Q: The target is the PTS sugar transporter subunit IIA from Lactobacillales.

Target sequence: MDIRDLLLKNVMIMDLKGTTKEAVIDEMVAKYHAEGIVTDADEYRNDILKRESESTTGIGEGIAMPHAKDSAVTRATVLFAKSTKGVDFNALDGQPVHLFFMIAAPEGANNEHLAALAALSSTFDQ

Starting nanobody, numbered sequentially along the chain: QVQLVESGGGLVQAGGSLRLSCAASGSVDGAFYRGWYRQAPGKQRELVAAITINGRLIYADSVKGRFTLSRDNAKNTVYLQMNSLKPEDTAVYYCNVNLDGNYWGQGTQVTVSS

Modelled complex:
Amino acid sequence: MDIRDLLLKNVMIMDLKGTTKEAVIDEMVAKYHAEGIVTDADEYRNDILKRESESTTGIGEGIAMPHAKDSAVTRATVLFAKSTKGVDFNALDGQPVHLFFMIAAPEGANNEHLAALAALSSTFDQ
Amino acid sequence: QVQLVESGGGLVQAGGSLRLSCAASGSVDGAFYRGWYRQAPGKQRELVAAITINGRLIYADSVKGRFTLSRDNAKNTVYLQMNSLKPEDTAVYYCNVNLDGNYWGQGTQVTVSS
Repeated sequence: MDIRDLLLKNVMIMDLKGTTKEAVIDEMVAKYHAEGIVTDADEYRNDILKRESESTTGIGEGIAMPHAKDSAVTRATVLFAKSTKGVDFNALDGQPVHLFFMIAAPEGANNEHLAALAALSSTFDQ
Repeated sequence: QVQLVESGGGLVQAGGSLRLSCAASGSVDGAFYRGWYRQAPGKQRELVAAITINGRLIYADSVKGRFTLSRDNAKNTVYLQMNSLKPEDTAVYYCNVNLDGNYWGQGTQVTVSS
């Protein structure tokens, strides 16, 4: 599967307005909800934040990959978002995050599916 | 479905060395990162070292130059070589895999005596 097939043009935010971790997650989840990818924004938001609180998905060099499996997700999708100012995401290298790849997966998705989406997203960043 | 087994902790005098191992059972292919966190009594768990999906090594400032993270893919194992140990390194060290969720080992105690 080509990563470009997963990055739907309608699921992009070229200028995130939020300045905090929760604010940018809220914006990305709202975009997913507006596009019909996520049917319950509050549930998905809470799953993303819970997952993030266990350890960061800010993998360094200005990149984060927030993700959670959730029954509110209608199909596997990757959302791209950009923050010009950068956001403190408690990234592994201590740097602000500017590029976000939010990986949405239905609850029944296999772990291999989510891992494949993550691997494809990291390759795209190259 | 991923289980992590740490080994190699123990008691060592300041200036000494220890090597921690973390063997994974199950696939960790596609993990966003693997590595080590530590938690001293009364403190928050903190990152020690990680290797990201792109192969980049990241170290906490407090351990740079003293600790080295390495990986043996054939054994599905990551290692943490800890040199020039200080009493401040005393903590429980937890292996971590960040994949579809966070997977944690049970922890291994490292105690550095002065």

A: All structures here are computed, and each effect reflects a prediction of the interface rather than a measurement.

Q: What happens with Tyr33→Leu in the nanobody's CDR1 and Asn54→His in CDR2?

A: The pair is predicted to impair binding, so the start remains the running best. Tyr33 hydrogen-bonds to the target's Ser55 and Thr56 backbone and rests against Leu92, while Asn54 only grazes the target. Leucine cannot make those bonds, which may matter, but the candidate has no reliable pose to inspect.

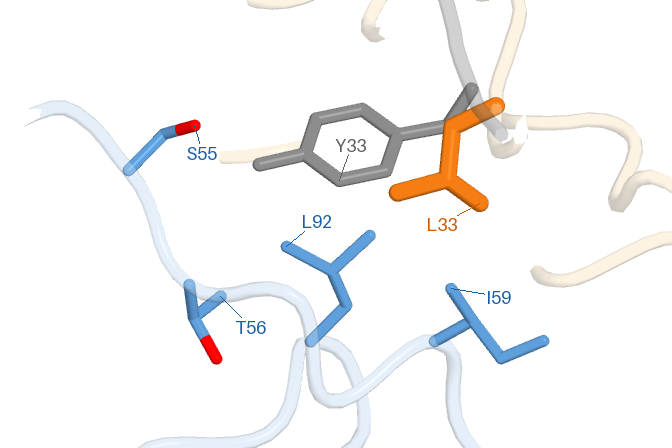
Tyr33→Leu near the target's Ser55, Thr56 and Leu92, with the old side chain gray, the new one orange and target residues blue. Here and below, any dashes link polar atoms that lie close in one sampled model; the text goes by what most predictions agree on, which may be fewer bonds.

Q: And Phe32→Leu in CDR1 with Asn54→Leu?

A: Computed binding goes up, making this the running best. The pose shifts: Leu32 keeps phenylalanine's contacts with the target's Met65 and His67, trading Ile103 and Ala118 for Thr57 and Ile59. Leu54 reaches the target's Ile59 and Phe124. Burying these nonpolar surfaces plausibly outweighs losing contact with the target's Ala119 and Asn111, though neither substitution can take the credit alone.

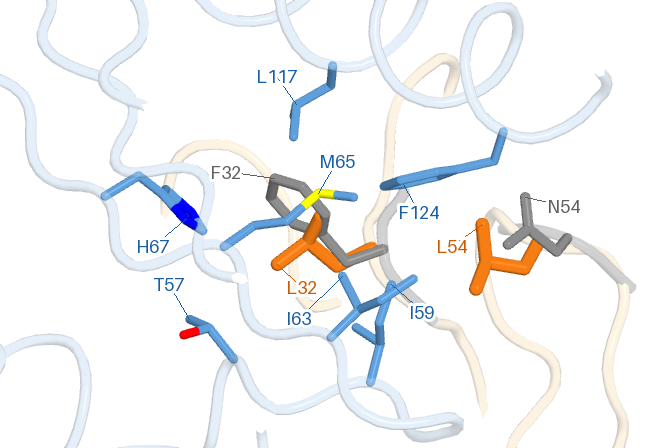
Phe32→Leu and Asn54→Leu with the target's Ile59, Met65, His67 and Phe124.

Q: What about Tyr33→Arg with Leu54→Asn?

A: This is expected to reduce affinity sharply, and both leucines stay. Arginine puts a charge where a ring meets the target's Leu92, and asparagine removes the nonpolar partner of its Ile59 and Phe124. Either could be costly, but the pose is too uncertain to tell.

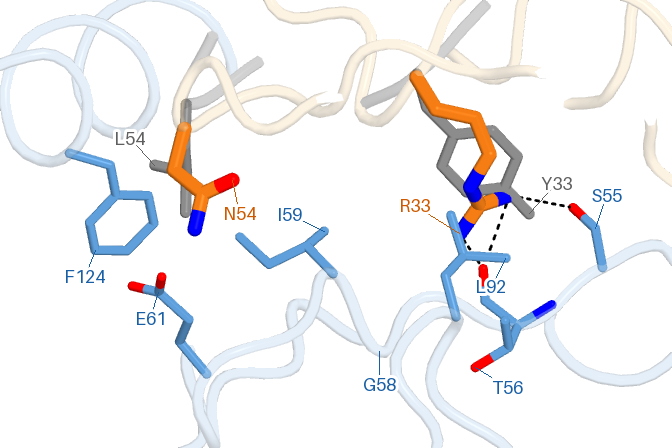
Tyr33→Arg and Leu54→Asn near the target's Thr56, Ile59, Leu92 and Phe124.

Q: In CDR3, what do Gly101→Ser and Asn102→Gly do?

A: They are predicted to improve binding and join the running best. Position 101 keeps its backbone bond to the target's Arg51. Asn102 touched the target's Glu54 and bonded to Ser55, whereas Gly102 bonds to Glu54 through its backbone. The nanobody's Trp104 and Asn98 gain bonds to the target's backbone, although Tyr33 loses its Ser55 bond. Removing a side chain may let the loop settle closer.

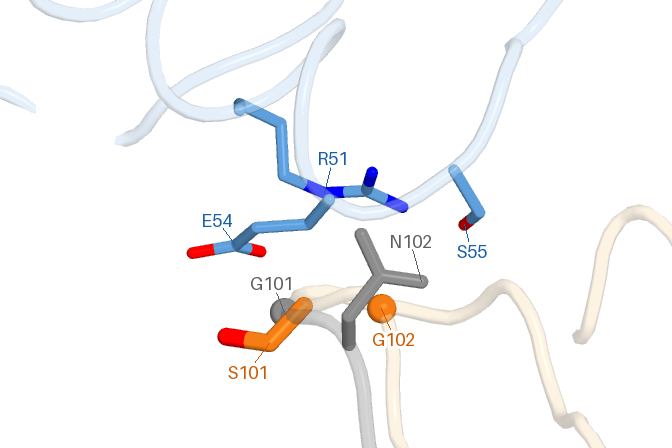
Gly101→Ser and Asn102→Gly beside the target's Arg51, Glu54 and Ser55.

Q: How do Asn98→Tyr and Leu99→Phe fare in the same loop?

A: Computed binding goes down, and neither is kept. Tyr98 replaces hydrogen bonds to the target's Arg51, Ser55 and Thr56 with packing against Arg51, Ser55, Thr57 and His67. Phe99 still meets the target's His67 and Leu114 but loses a backbone bond to Arg51. The rings may displace the loop, since the nanobody also loses its bonds to Glu54 and its salt bridge to Lys69.

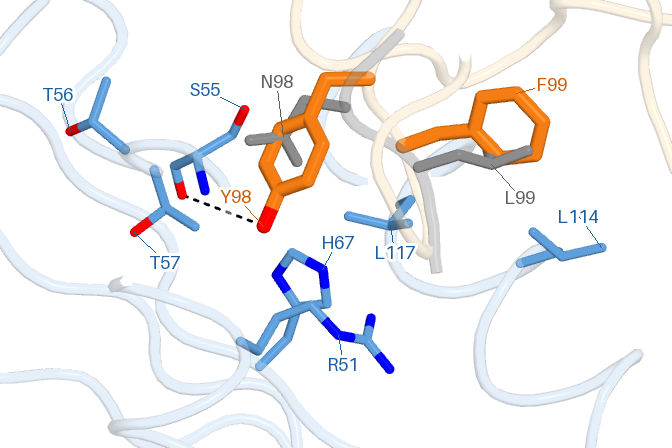
Asn98→Tyr and Leu99→Phe among the target's Arg51, Ser55, His67 and Leu114.

Q: What comes of Leu32→Ile with Gly102→His?

A: Together they are expected to reduce affinity, leaving the running best unchanged. Ile32 keeps most of leucine's contacts but misses the target's Leu117. His102 touches the target's Glu54 and bonds to Ser55, much as asparagine did, while the bonds from Gly102 and Trp104 to Glu54 disappear. That fits a preference for glycine, though isoleucine's different branching may contribute.

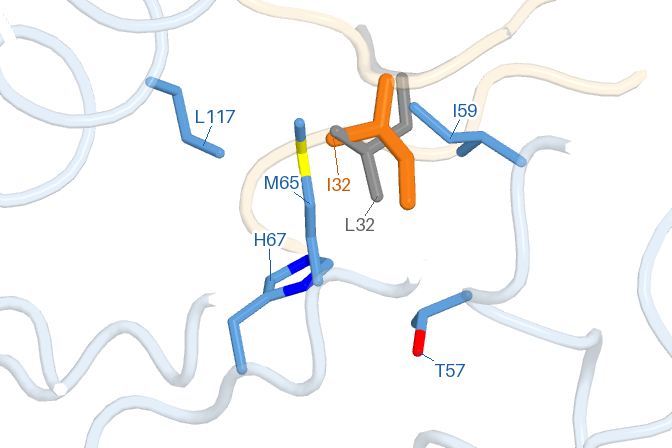
Leu32→Ile with the target's Thr57, Ile59, Met65, His67 and Leu117.

Q: And Val28→Thr in CDR1 with Ser101→Gly?

A: Computed binding is essentially unchanged, so the running best stands. Neither residue at 28 makes lasting contact, and Gly101 retains the backbone bond to the target's Arg51. Serine seems dispensable, suggesting that the earlier gain owes more to Gly102.

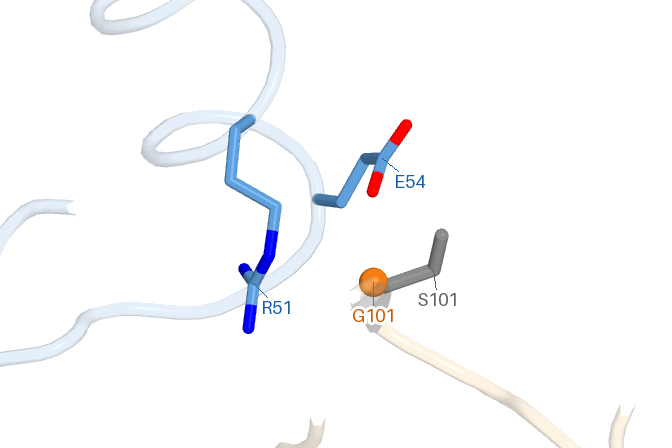
Ser101→Gly near the target's Arg51 and Glu54.

Q: What follows from Gly30→Lys and Leu32→Gly in CDR1?

A: They are predicted to impair binding severely and are dropped. Gly30 only brushes the target's Leu117, but Leu32 fills a patch formed by Thr57, Ile59, Met65, His67 and Leu117. Glycine would leave it uncovered, a likely cost, although without a dependable pose lysine's part is unknown.

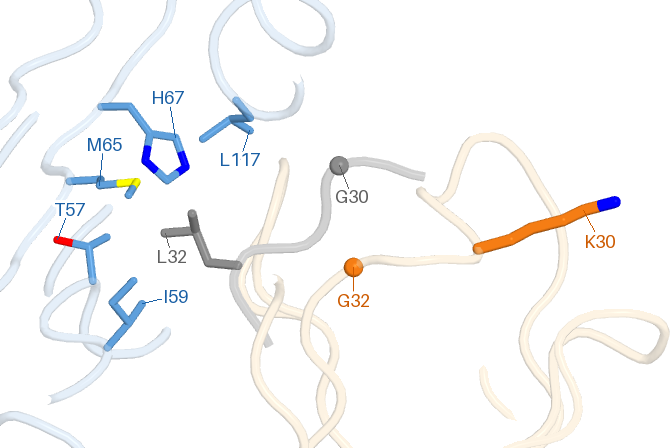
Leu32→Gly and Gly30→Lys, overlaid on the running best's pose, near the target's Ile59, Met65 and Leu117.

Q: How about Tyr33→Phe with Asp100→Leu in CDR3?

A: Computed binding falls, so Tyr33 and Asp100 remain. Lacking the hydroxyl, Phe33 still touches the target's Thr56 and Leu92 but loses the Thr56 backbone bond and the Ile59 contact. Leu100 exchanges a salt bridge with the target's Lys69 for packing against Asn110, His113 and Leu114. Either lost polar interaction could explain the decline.

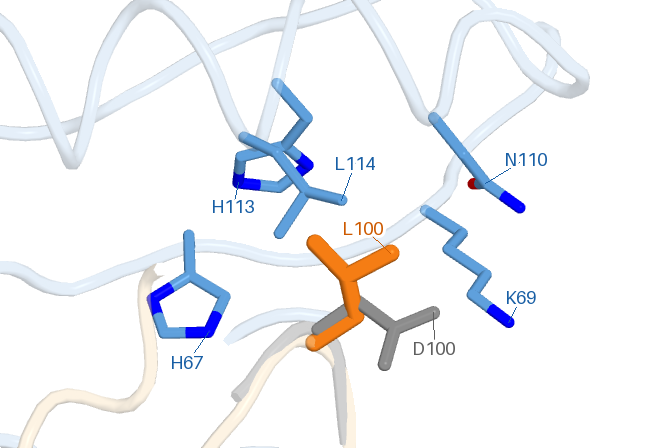
Asp100→Leu near the target's Lys69, Asn110, His113 and Leu114.

Q: What of Tyr33→Trp with Arg56→Ile in CDR2?

A: This candidate is expected to reduce affinity and is set aside. Trp33 keeps the bond to the target's Thr56 backbone and leans against Ser55 and Leu92, but misses Ile59. Ile56 still touches the target's Glu61 without arginine's salt bridge. Leaving that acid unpaired may hurt, as may the larger ring.

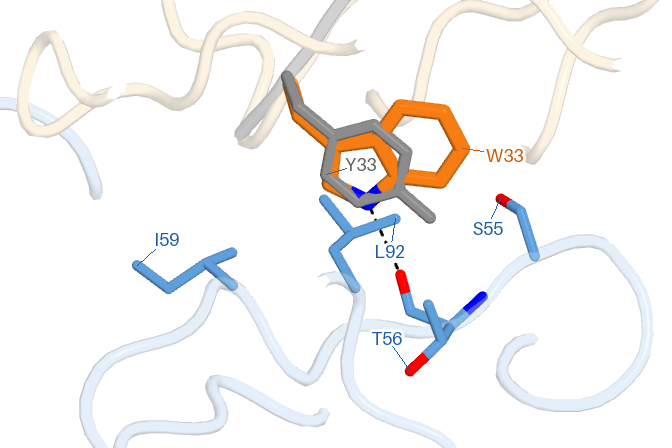
Tyr33→Trp with the target's Ser55, Thr56, Ile59 and Leu92.

Q: And Ile58→Phe in CDR2 with Ser101→Leu?

A: No real change in binding is predicted, and the running best holds. Phe58 covers the target's Leu92 and Asp93 just as isoleucine does. Leu101 loses the backbone bond to the target's Arg51 and only skims Arg51 and Glu54. Both positions appear to have some latitude.

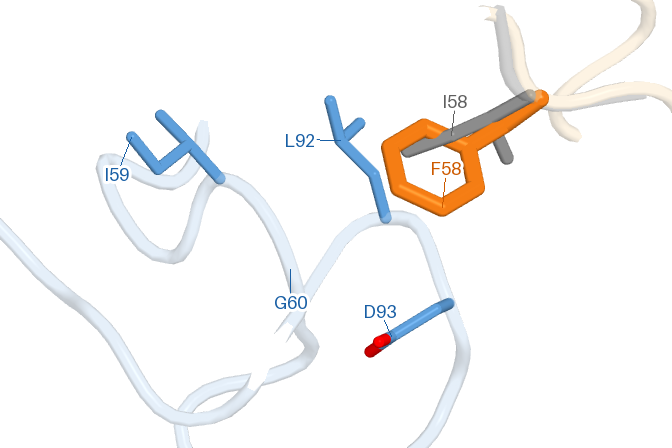
Ile58→Phe beside the target's Leu92 and Asp93.

Q: What happens with Leu32→Phe and Tyr33→Phe together?

A: Computed binding goes down steeply, so neither carries forward. Phe32 reaches the target's Ile103 but gives up Thr57 and Ile59, while Phe33 again loses Ile59 and the Thr56 backbone bond. With both residues off the target's Ile59, CDR1 probably grips that loop less well.

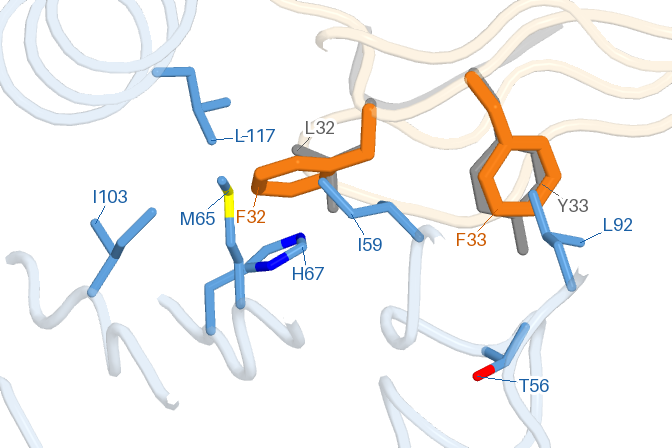
Leu32→Phe and Tyr33→Phe among the target's Thr56, Ile59, Met65 and Ile103.

Q: What about Tyr33→Thr with Gly102→His?

A: The pair is expected to reduce affinity greatly and is discarded. The short Thr33 hardly reaches the target's Ile59 and Leu92 and loses Thr56. His102 bonds to the target's Arg51 and lies against Glu54 and Ser55, but glycine's backbone bond is gone. The new contacts apparently cannot make up for those lost, which include Leu32's with the target's Ile59.

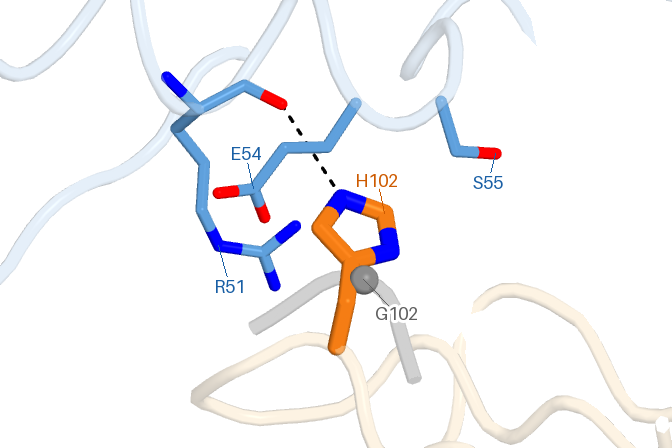
Gly102→His beside the target's Arg51, Glu54 and Ser55.

Q: How do Asn98→Met and Asp100→Ile turn out?

A: They are predicted to improve binding, giving a new running best. Met98 gives up asparagine's hydrogen bonds and lies along the target's Arg51 and Ser55. Ile100 trades the salt bridge for packing against the target's Lys69 and His113, and its backbone bond moves from Arg51 to His67. The nanobody's Tyr33 regains its bond to Ser55, though Leu32 and Leu99 lose some contacts. Arginine and lysine have long carbon stems, and covering them may be worth more than the polar bonds. The individual contributions remain unresolved.

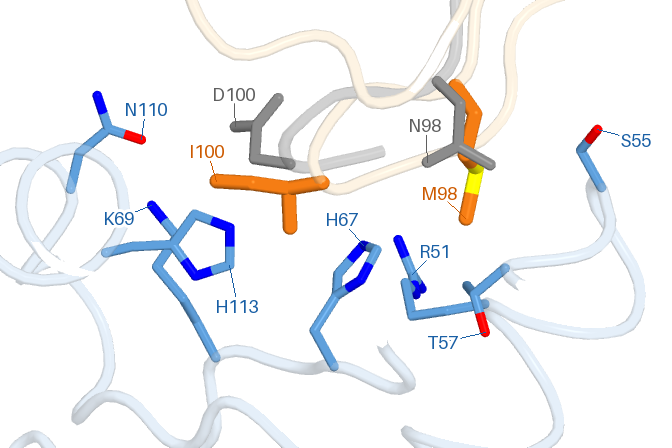
Asn98→Met and Asp100→Ile with the target's Arg51, Ser55, Lys69 and His113.

Q: And Asn96→Ala with Met98→Trp, both in CDR3?

A: Computed binding goes down, so Asn96 and Met98 stay. Ala96 loses a marginal contact with the target's Ser55, while Trp98 adds Glu54 to methionine's partners. Leu99 and Ile100 gain contacts, but Gly102 loses its bond to the target's Glu54 and framework Leu47 leaves Leu92. Like tyrosine earlier, a ring at 98 may be too bulky.

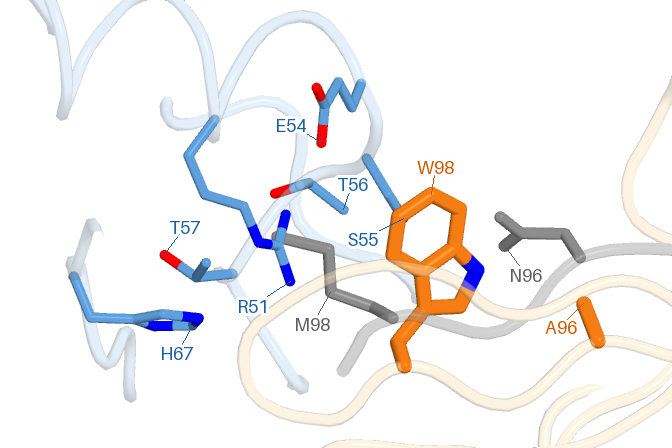
Met98→Trp near the target's Arg51, Glu54 and Ser55.

Q: What do Leu54→Thr and Ser101→Trp do?

A: They are predicted to impair binding heavily and are not retained. Thr54 abandons the target's Ile59 and Phe124, only grazing Glu61. Trp101 swaps a hydrogen bond with the target's Arg51 for contact with Lys69, and Gly102 and Trp104 lose their Glu54 bonds. Both the uncovered nonpolar patch and a disturbed CDR3 are plausible causes.

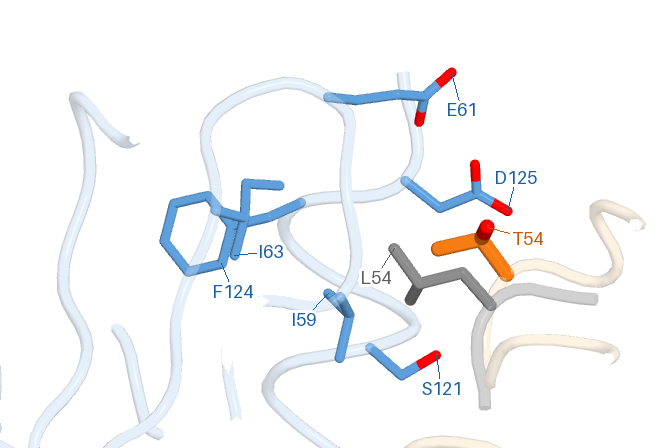
Leu54→Thr near the target's Ile59, Glu61 and Phe124.

Q: What about Leu99→Asn with Ile100→Arg?

A: A large drop in affinity is expected, and the running best is unchanged. Asn99 keeps the backbone bond to the target's His67 and adds one to Arg51. Arg100 still touches the target's His113 but brings a positive charge close to Lys69. Repulsion is a likely cause, though losing leucine's nonpolar side chain may also count.

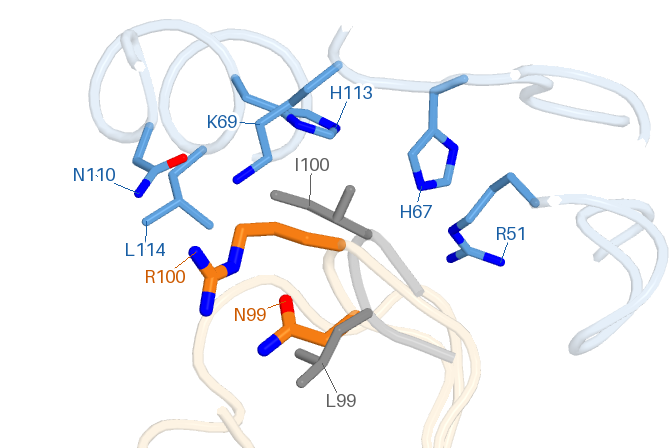
Leu99→Asn and Ile100→Arg near the target's Arg51, His67, Lys69 and His113.

Q: Which design is best overall?

A: The one carrying Phe32→Leu, Asn54→Leu, Asn98→Met, Asp100→Ile, Gly101→Ser and Asn102→Gly. It has a confidently modelled interface and is predicted to bind far better than the start.

Its sequence: QVQLVESGGGLVQAGGSLRLSCAASGSVDGALYRGWYRQAPGKQRELVAAITILGRLIYADSVKGRFTLSRDNAKNTVYLQMNSLKPEDTAVYYCNVMLISGYWGQGTQVTVSS

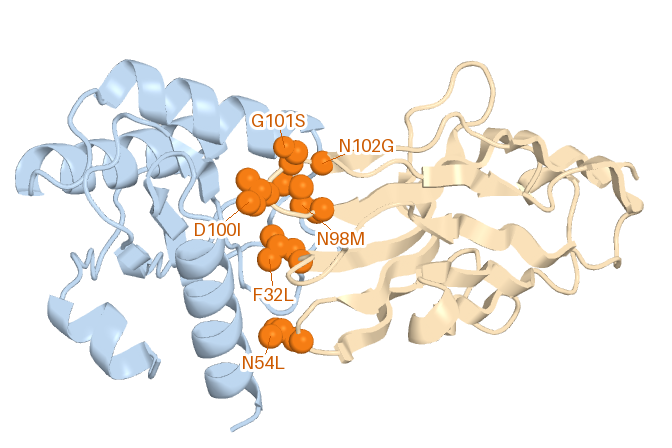
The final complex, with the target pale blue, the nanobody pale orange and side chains that differ from the start as orange spheres.

Q: What does this target want from a binder?

A: The predictions favor nonpolar cover around the target's Ile59, with the nanobody's Leu32 also reaching Met65 and His67, and Leu54 reaching Phe124. They favor Tyr33, which both meets the target's Leu92 and bonds to Ser55 and Thr56; every candidate replacing it loses predicted affinity. Arg56 supplies a positive partner for the target's Glu61, and either isoleucine or phenylalanine at 58 covers Leu92.

In CDR3, they favor flexible Met98 along the target's Arg51, nonpolar Ile100 against Lys69 and His113, and Gly102, which leaves room for bonds to Glu54. Position 101 accepts glycine, serine or leucine.

Because substitutions come in pairs, individual preferences are inferences. The predictions point away from small or polar residues at 54, glycine at 32, aromatic rings at 98, histidine at 102, tryptophan at 101 and positive charge beside the target's Lys69.